Researcher: An exposed leucine, with a lysine next door, sits on a helix of our target, the flagellar export chaperone FliS from Campylobacterales.

The target sequence is: MTTEELLKQQQATDEENNSAVQAYKRNNLHIESKIKLVEALYEGILRFNSNLIKAIEENDVEAKVEWANKSSSIFIELMNALDMDSEGTIAQYLQGLYSQQLQYLFEANRDNDIEKVELVNKVVRGLLEAWREVAFEQK

The starting minibinder, 68 residues long, is: MSNKEKLIEAAEELIEELDDDDEETREILEQAVEELKEDPEDEEAASILQSLYLAHGGDKNFGVPLKL

Computed backbone of the complex, before any changes:
Amino acid sequence: MTTEELLKQQQATDEENNSAVQAYKRNNLHIESKIKLVEALYEGILRFNSNLIKAIEENDVEAKVEWANKSSSIFIELMNALDMDSEGTIAQYLQGLYSQQLQYLFEANRDNDIEKVELVNKVVRGLLEAWREVAFEQK
Amino acid sequence: MSNKEKLIEAAEELIEELDDDDEETREILEQAVEELKEDPEDEEAASILQSLYLAHGGDKNFGVPLKL
């Protein structure tokens, strides 16, 4: 796969994440505190994953499991918060996206695979950027 | 002790642990704690507390569905 193909693949993934977050956000326009809650949850994942990477590097199995579990718990609650009945296709997309991140975290924990944790971080940063863009537009 | 009372206690502990730099988070937590104490059926206040608890490393589930 060429460098250009890798960049296009990443760009397409980022655009899909942005579109999904924008649609989800419109249904909650008058609840400004909920915007901040989702942002805090994504930032929490990034912090936990940073500690997960450190635990893998230090070969600290107890810390590794702890940080992987904390990060996974946020994805599980995000999936449980999705309104599949009223948001249809977007909720299905986010459910699949979050489920994939859970699988990557499981594999990273099992295999000490820092690259999989970094893949999760890349997705979460894209979601966070899209979420912050929606918050800015509502000002 | 009910799940809502346990959630309030967890949120109050988080408030005490926050840095001075987390003033916005502290204010949100404090307001939601007060709201949930006044009305234990306030699902939005409970969701706020559960969300910030999780975001800061909490790993307990108090039976509060998130409303995001």
């Amino acid at each position: 796969m060429t460098t250009e193909e890798l960049l296009k693949q990443q760009q397409a993934t980022d655009e899909e994440n942005n579109s999904a977050v924008q649609a989800y956000k419109r249904n909650n326009l008058h609840i400004e505190s909920k915007i901040k809650l989702v942002e805090a949850l994504y930032e929490g994942i990034l912090r936990f994953n940073s500690n997960l990477i450190k635990a893998i590097e230090e070969n600290d199995v107890e810390a590794k499991v702890e940080w992987a579990n904390k990060s996974s718990s946020i994805f599980i609650e995000l999936m449980n918060a999705l309104d599949m009945d009223s948001e249809g296709t977007i909720a299905q997309y986010l459910q699949g996206l979050y489920s994939q991140q859970l699988q990557y975290l499981f594999e990273a924990n099992r295999d000490n695979d820092i690259e999989k944790v970094e893949l999760v971080n890349k997705v979460v940063r894209g979601l966070l950027e899209a979420w912050r863009e929606v918050a800015f537009e509502q000002k | 002790m009910s799940n809502k009372e346990k959630l309030i206690e967890a949120a109050e502990e988080l408030i005490e642990e926050l840095d001075d730099d987390d003033e916005e988070t502290r204010e949100i937590l404090e307001q939601a704690v007060e709201e949930l104490k006044e009305d234990p059926e306030d699902e939005e206040a409970a969701s706020i507390l559960q969300s910030l608890y999780l975001a800061h490393g909490g790993d307990k589930n108090f039976g509060v569905p998130l409303k995001l």

How do they meet?

Modeller: Every structure and binding outcome here is predicted, not measured. That leucine is the target's Leu37, touched by Ile48, Ser51 and Leu52 of the binder's third helix and Leu68 of its tail. Each design mutates the parent sequence, meaning the best binder so far, and its mutations carry forward only if it does better.

Researcher: Binder Ile48 rests on target Leu37, and the backbone of Gly57, in the loop after helix 3, hydrogen-bonds to target Lys70. Does Ile48Leu/Gly57Asp strengthen binding?

Modeller: No, predicted binding gets much weaker, and no reliable complex emerges. Glycine may allow a backbone turn that aspartate resists, but either mutation could be responsible.

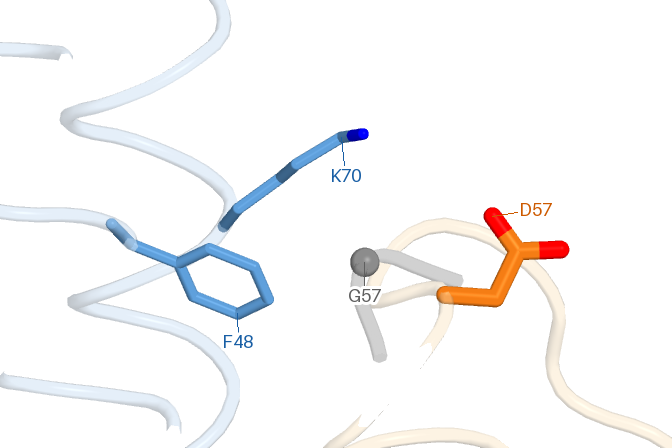
Gly57Asp is shown with the old residue in gray, the new one in orange, and target Phe48 and Lys70 in blue. Each close-up shows one of several predicted models, with close polar atoms joined by dashes; the text counts only contacts that most of the models share.

Researcher: Binder Ser51 and Leu52 both touch target Leu37, while loop residue Asp21 has no lasting contact. How does Asp21Glu/Ser51Tyr/Leu52Ala affect recognition?

Modeller: Recognition is predicted to suffer badly, with the binder's placement uncertain. Alanine probably strips hydrophobic cover from target Leu37, and tyrosine may crowd the space that serine occupies.

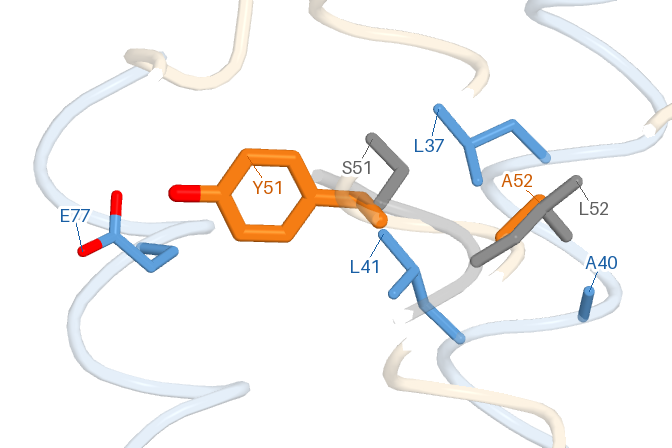
Ser51Tyr/Leu52Ala is shown with target Leu37, Ala40, Leu41 and Glu77.

Researcher: Leu52Tyr/His56Tyr replaces that same binder leucine and a helix 3 histidine that grazes target Arg47 and Phe48. Could it cost some grip?

Modeller: Yes, the modelled grip loosens. Binder Tyr52 touches target Leu37 and Ala40 and hydrogen-bonds to the Leu37 backbone, while Tyr56 remains peripheral. Binder Leu66 gains target Ala81, but Ile48 loses target Leu37. The new bond may not repay the cost of taking a hydroxyl out of water.

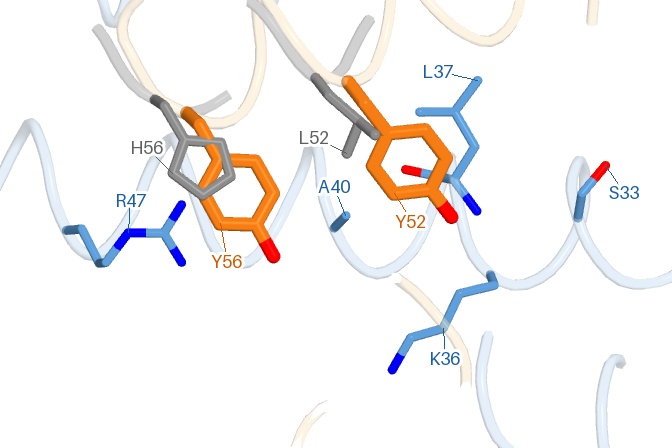
Leu52Tyr/His56Tyr is shown with target Lys36, Leu37, Ala40 and Arg47.

Researcher: Ser47Gln/Ser51Leu/Leu52Phe changes a helix 3 serine with no regular partner, plus two residues on target Leu37. Gain, loss, or wash?

Modeller: A predicted loss. Binder Phe52 spans target Lys36, Leu37 and Ala40, Leu51 meets target Leu37 and Glu77, and Gln47 stays free. However, the binder loses Glu24's salt bridge to target Lys36, Ile48's contact with target Leu37 and Leu68's with target Val38. Leucine may sit poorly against the charged Glu77, though nothing isolates that effect.

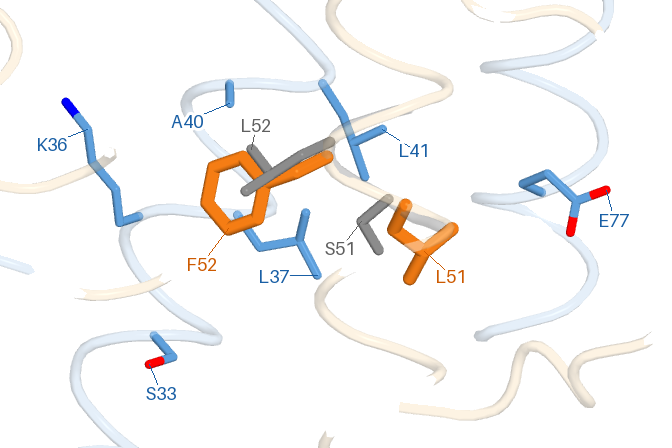
Ser51Leu/Leu52Phe is shown with target Lys36, Leu37, Ala40 and Glu77.

Researcher: The parent sequence still has Leu52 on target Leu37 and His56 skimming target Arg47 and Phe48. Predict which way Leu52Phe/His56Tyr shifts affinity.

Modeller: Upward; predicted affinity rises, and this becomes the parent sequence. Binder Phe52 covers target Lys36, Leu37 and Ala40, while Tyr56 still only skims the surface. The binder's Glu24 salt bridge and Ile48 contact go here too, so neither seems essential. This design differs from Leu52Tyr/His56Tyr by just a hydroxyl, suggesting that the patch prefers a wholly nonpolar ring.

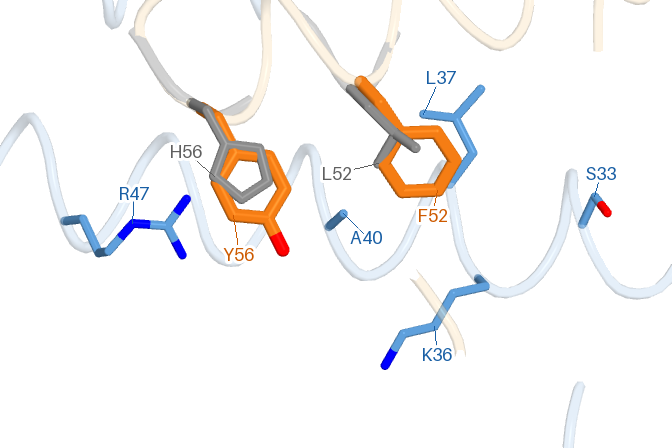
Leu52Phe/His56Tyr is shown with target Lys36, Leu37, Ala40 and Arg47.

Researcher: Binder Glu24, in helix 2, leans on target Lys36, part of the patch under Phe52. Does Glu24Met/Phe52His strengthen binding?

Modeller: No, computed binding is far weaker, without a dependable bound arrangement. Histidine is smaller and more polar than phenylalanine, and probably covers target Leu37 and Ala40 poorly. The methionine may also contribute.

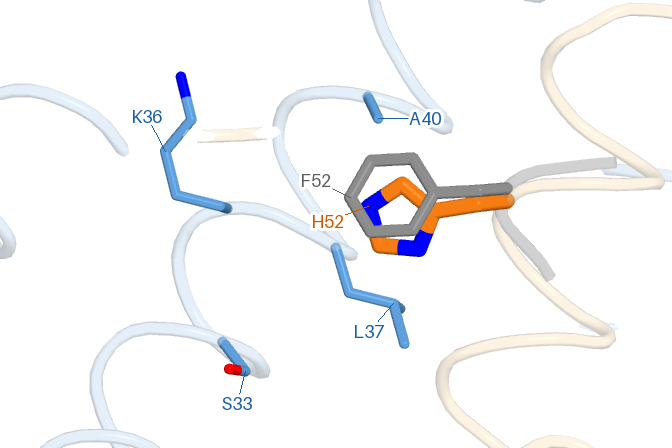
Phe52His is shown with target Ser33, Lys36, Leu37 and Ala40.

Researcher: Phe52Glu/Leu54Val changes that ring again, along with a helix 3 leucine lying against target Ser73, Ile74 and Glu77. What happens to recognition?

Modeller: Predicted recognition suffers severely, and the binder has no clear placement. A charge on the hydrophobic patch is a likely cause, and valine, which branches close to the backbone, also suits helices less well than leucine.

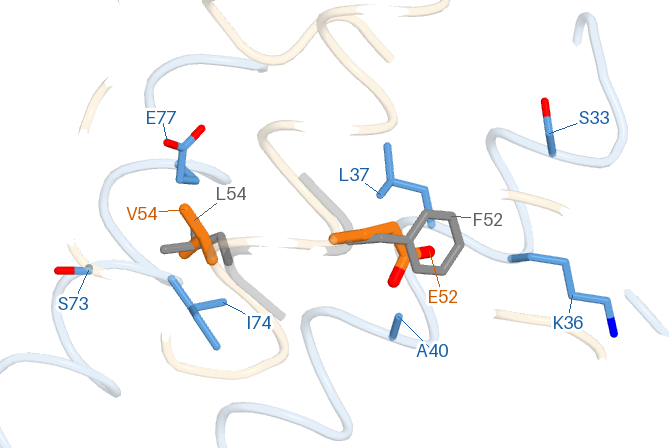
Phe52Glu/Leu54Val is shown with target Leu37, Ala40, Ser73, Ile74 and Glu77.

Researcher: Binder Gln31, in helix 2, touches target Leu29, and Leu54 still meets target Ser73, Ile74 and Glu77. Could Gln31Ile/Leu54Asn cost some grip?

Modeller: No, the predicted grip tightens, and both mutations join the parent sequence. Binder Ile31 stays on target Leu29, Asn54 trades packing for a hydrogen bond to target Glu77, and Leu68 picks up target Leu41 and Leu78. Both pairings make chemical sense, hydrocarbon against leucine and an amide donor against a carboxylate, but their contributions cannot be separated.

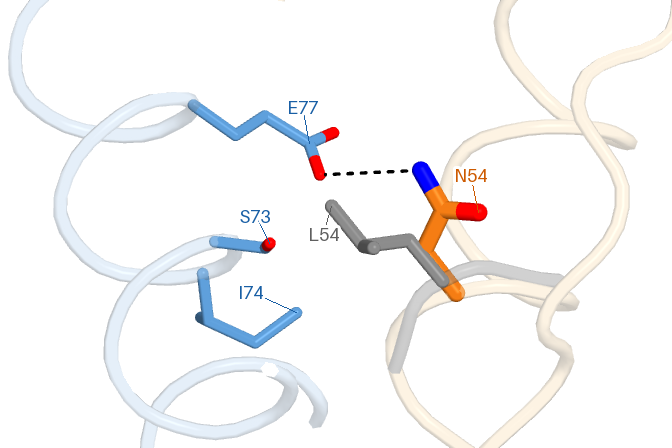
Leu54Asn is shown with target Ser73, Ile74 and Glu77.

Researcher: In binder helix 2, Ile28 sits against target Leu29, Ser33 and Lys36, and Glu35 against target Arg26. Quick check on Ile28Leu/Glu35Asp: gain, loss, or wash?

Modeller: A large predicted loss. Binder Asp35 makes a salt bridge with target Arg26, but Leu28 misses target Leu29, and Glu24 comes off target Lys36. Conservative as these mutations look, the fit of this helix may depend on isoleucine's particular shape.

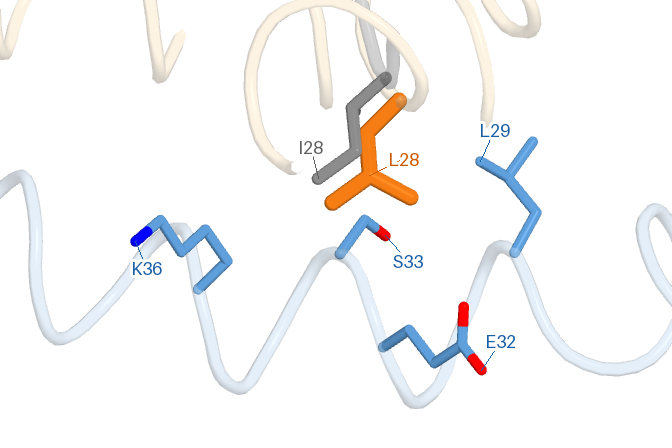
Ile28Leu is shown with target Leu29, Glu32, Ser33 and Lys36.

Researcher: Binder Glu24 touches target Lys36 and lies near target Glu32, while loop residues Asp22 and Pro65 have no stable contacts. Which way does Asp22Glu/Glu24Gln/Pro65Lys shift affinity?

Modeller: Upward; affinity is expected to rise, and all three carry forward. Binder Gln24 keeps the contact with target Lys36 without putting a negative charge beside Glu32. Relief of that repulsion is the likeliest reason, though binder Glu22 and Lys65, still unengaged, could act indirectly.

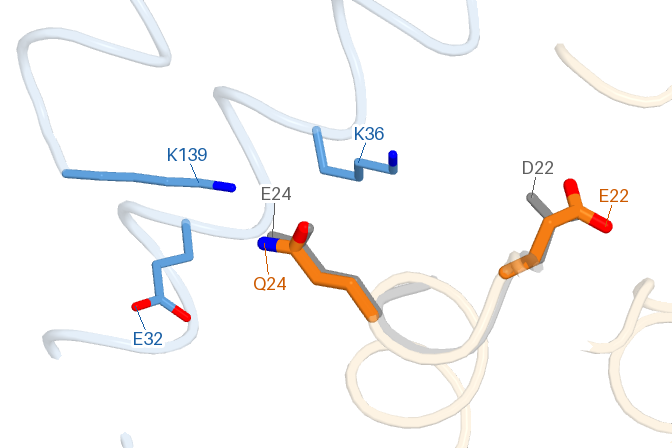
Asp22Glu/Glu24Gln is shown with target Glu32, Lys36 and Lys139.

Researcher: Binder Glu38, in helix 2, brushes target Arg26. Ser51 touches target Leu37 and now hydrogen-bonds to Glu77, and Phe52 covers its usual patch. Does Glu38Met/Ser51Ala/Phe52Tyr strengthen binding?

Modeller: No, modelled binding gets weaker. Binder Met38 has no lasting partner, Ala51 touches target Leu37 and Leu41, and Tyr52 misses target Lys36. Binder Ile28 also leaves target Ser33 and Lys36. Target Glu77 loses its bonds from binder positions 51 and 54, while gaining one from Asn61. That exchange may hurt, as may tyrosine, which has already fared worse than phenylalanine here.

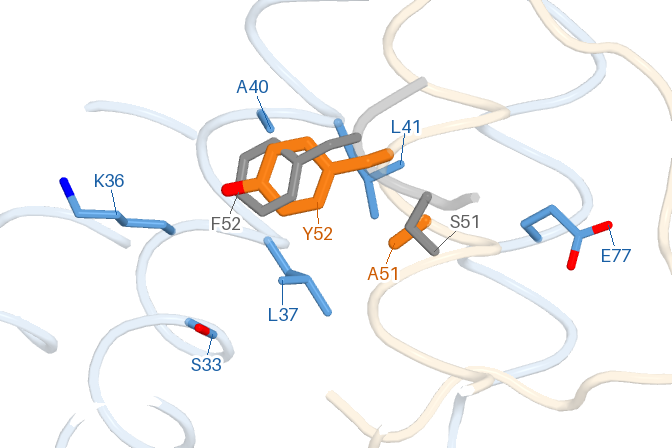
Ser51Ala/Phe52Tyr is shown with target Lys36, Leu37, Ala40, Leu41 and Glu77.

Researcher: Binder Ala55, in helix 3, nestles against target Ala40 and Leu41, its backbone hydrogen-bonded to Arg47. Its neighbour Tyr56 grazes target Arg47 and Phe48. How does Ala55Gly/Tyr56Ile affect recognition?

Modeller: Recognition suffers greatly in the prediction, which offers no trustworthy complex. Glycine removes a packed methyl group and may loosen the end of the helix, though isoleucine could share the blame.

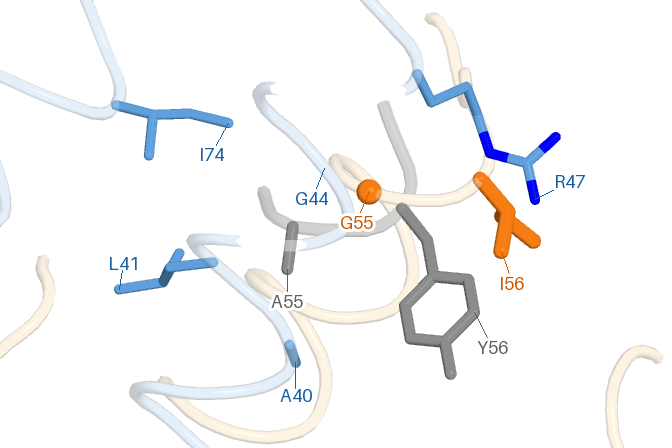
Ala55Gly/Tyr56Ile is shown with target Ala40, Leu41, Gly44, Arg47 and Ile74.

Researcher: Ile28Phe/Ala55Ser alters that alanine and the binder isoleucine on target Leu29, Ser33 and Lys36. Could it cost some grip?

Modeller: Yes, the computed grip loosens sharply, leaving the binding geometry unresolved. Serine may bring a hydroxyl into a tight nonpolar spot, and phenylalanine may not fit where isoleucine does. Either could suffice.

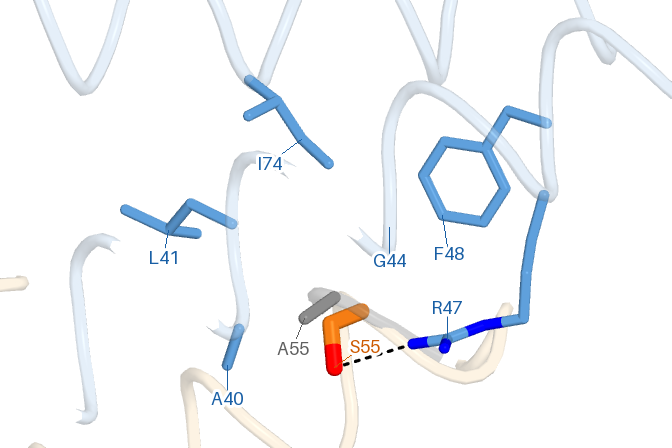
Ala55Ser is shown with target Ala40, Leu41, Gly44 and Arg47.

Researcher: Binder Gln24 rests on target Lys36, Asn54 bonds to target Glu77, and loop residue Asp59 just reaches target Lys70. Is Gln24Glu/Asn54His/Asp59Glu a gain, loss, or wash?

Modeller: A predicted loss, despite added contacts. Binder His54 keeps the hydrogen bond and lies against target Ser73, Ile74 and Glu77, while Glu59 forms a salt bridge with target Lys70. But binder Glu59 also nears target Glu66, and Glu24 again faces target Glu32. These repulsions may outweigh the gains.

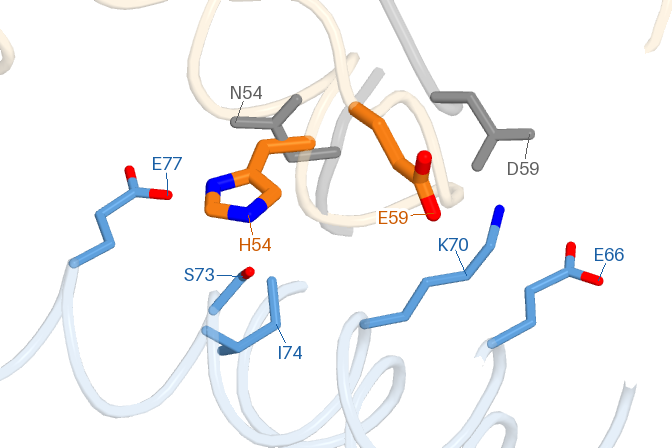
Asn54His/Asp59Glu is shown with target Glu66, Lys70, Ser73, Ile74 and Glu77.

Researcher: With binder Ile31 on target Leu29 and Asn54 bonded to target Glu77, predict how Ile31Leu/Asn54Asp shifts affinity.

Modeller: Downward; predicted affinity drops steeply, and the binder docks differently. Its Leu31 now meets target Phe48 and Trp67, while Asp54 hardly reaches target Lys36. Aspartate cannot donate asparagine's hydrogen bond and would repel target Glu77, which plausibly helps displace the binder.

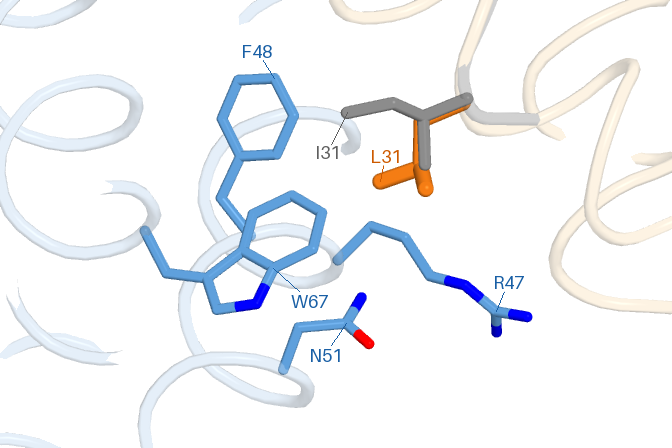
Ile31Leu is shown with target Arg47, Phe48, Asn51 and Trp67, the old binder overlaid on the new pose.

Researcher: Binder Glu44, in helix 3, touches target His30 and forms a salt bridge with Lys34. Binder Gly57 has its backbone bond to target Lys70. Does Glu44Ser/Gly57Gln strengthen binding?

Modeller: No, binding is predicted to be much weaker, with no convincing docked structure. Serine cannot keep the salt bridge. Both designs that replace Gly57 also fare badly, suggesting a need for glycine, though neither changes it alone.

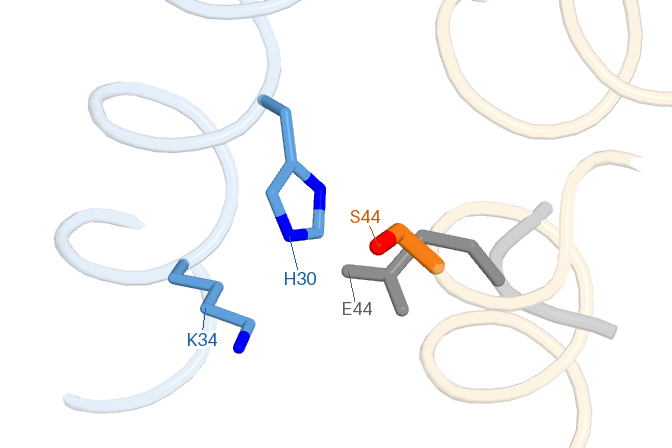
Glu44Ser is shown with target His30 and Lys34.

Researcher: Binder Glu38 brushes target Arg26, Ser51 contacts target Leu37 and Glu77, and Leu66 in the tail leans on that same glutamate. What does Glu38Met/Ser51Lys/Leu66Lys do to recognition?

Modeller: Modelled recognition suffers heavily, and the complex is too uncertain to read contacts from. Lysines might seem to complement target Glu77, but binder position 51 also faces target Leu37, where a long, charged side chain may be unwelcome.

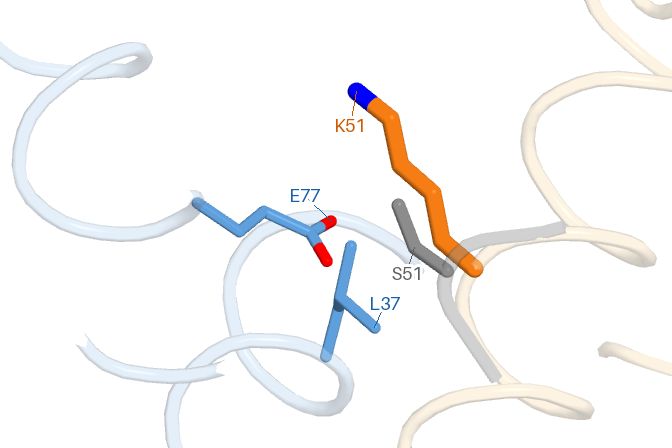
Ser51Lys is shown with target Leu37 and Glu77.

Researcher: Binder Ile28 lies on target Leu29, Ser33 and Lys36, and Phe52 on target Lys36, Leu37 and Ala40. Could Ile28Tyr/Phe52Trp cost some grip?

Modeller: Yes, the predicted grip loosens greatly. Binder Trp52 keeps the same partners, while Tyr28 hydrogen-bonds to target Glu32 but loses Leu29. Binder Glu35 and Ile48 gain target His30, and Leu68 loses target Leu78. As with Ile28Leu, leaving target Leu29 may matter, although the contacts alone do not explain so large a drop.

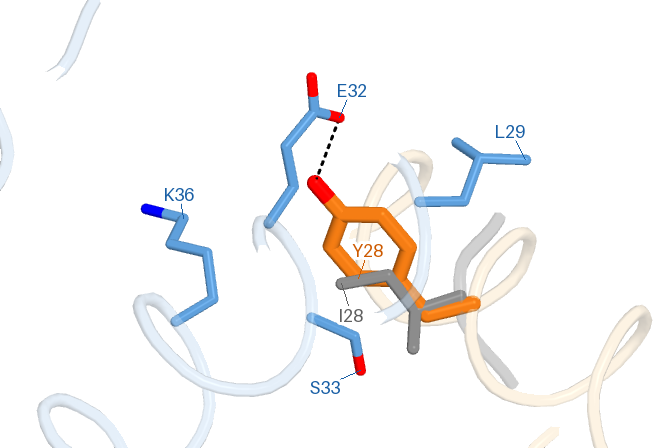
Ile28Tyr is shown with target Leu29, Glu32, Ser33 and Lys36.

Researcher: Which design is best overall?

Modeller: The one carrying Asp22Glu/Glu24Gln/Gln31Ile/Leu52Phe/Leu54Asn/His56Tyr/Pro65Lys. It is predicted to bind far better than the starting design, and its interface is modelled with confidence.

Its sequence is: MSNKEKLIEAAEELIEELDDDEEQTREILEIAVEELKEDPEDEEAASILQSFYNAYGGDKNFGVKLKL

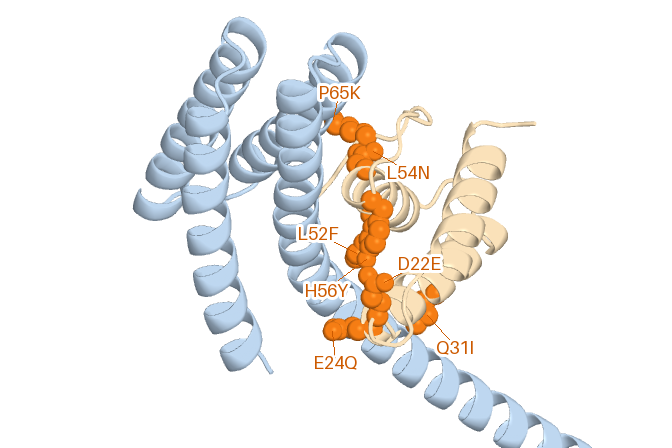
The whole final complex shows the target in pale blue, the binder in pale orange, and side chains that differ from the start as orange spheres.

Researcher: So what does this target want from a binder?

Modeller: The predictions favor a nonpolar centre, with binder Phe52 over target Lys36, Leu37 and Ala40, a small Ala55 against target Ala40 and Leu41, and Leu68 on target Leu37, Leu41, Leu78 and Ala81. Beside it, target Glu77 takes neutral hydrogen-bond donors, binder Ser51 and Asn54, with Leu66 alongside.

On binder helix 2, they favor isoleucines at 28 and 31 against target Leu29, and a neutral Gln24 near target Glu32. At the edges, binder Glu35 and Glu44 pair with target Arg26 and Lys34, and binder Gly57 offers its backbone to target Lys70.

They disfavor polar or oversized groups at binder position 52, bulk at 51, replacements for Ile28, Ala55 or Gly57, and acidic side chains facing target Glu32 or Glu77. Because the mutations come in groups, most of these preferences are inferences; the most direct is for phenylalanine over tyrosine at 52.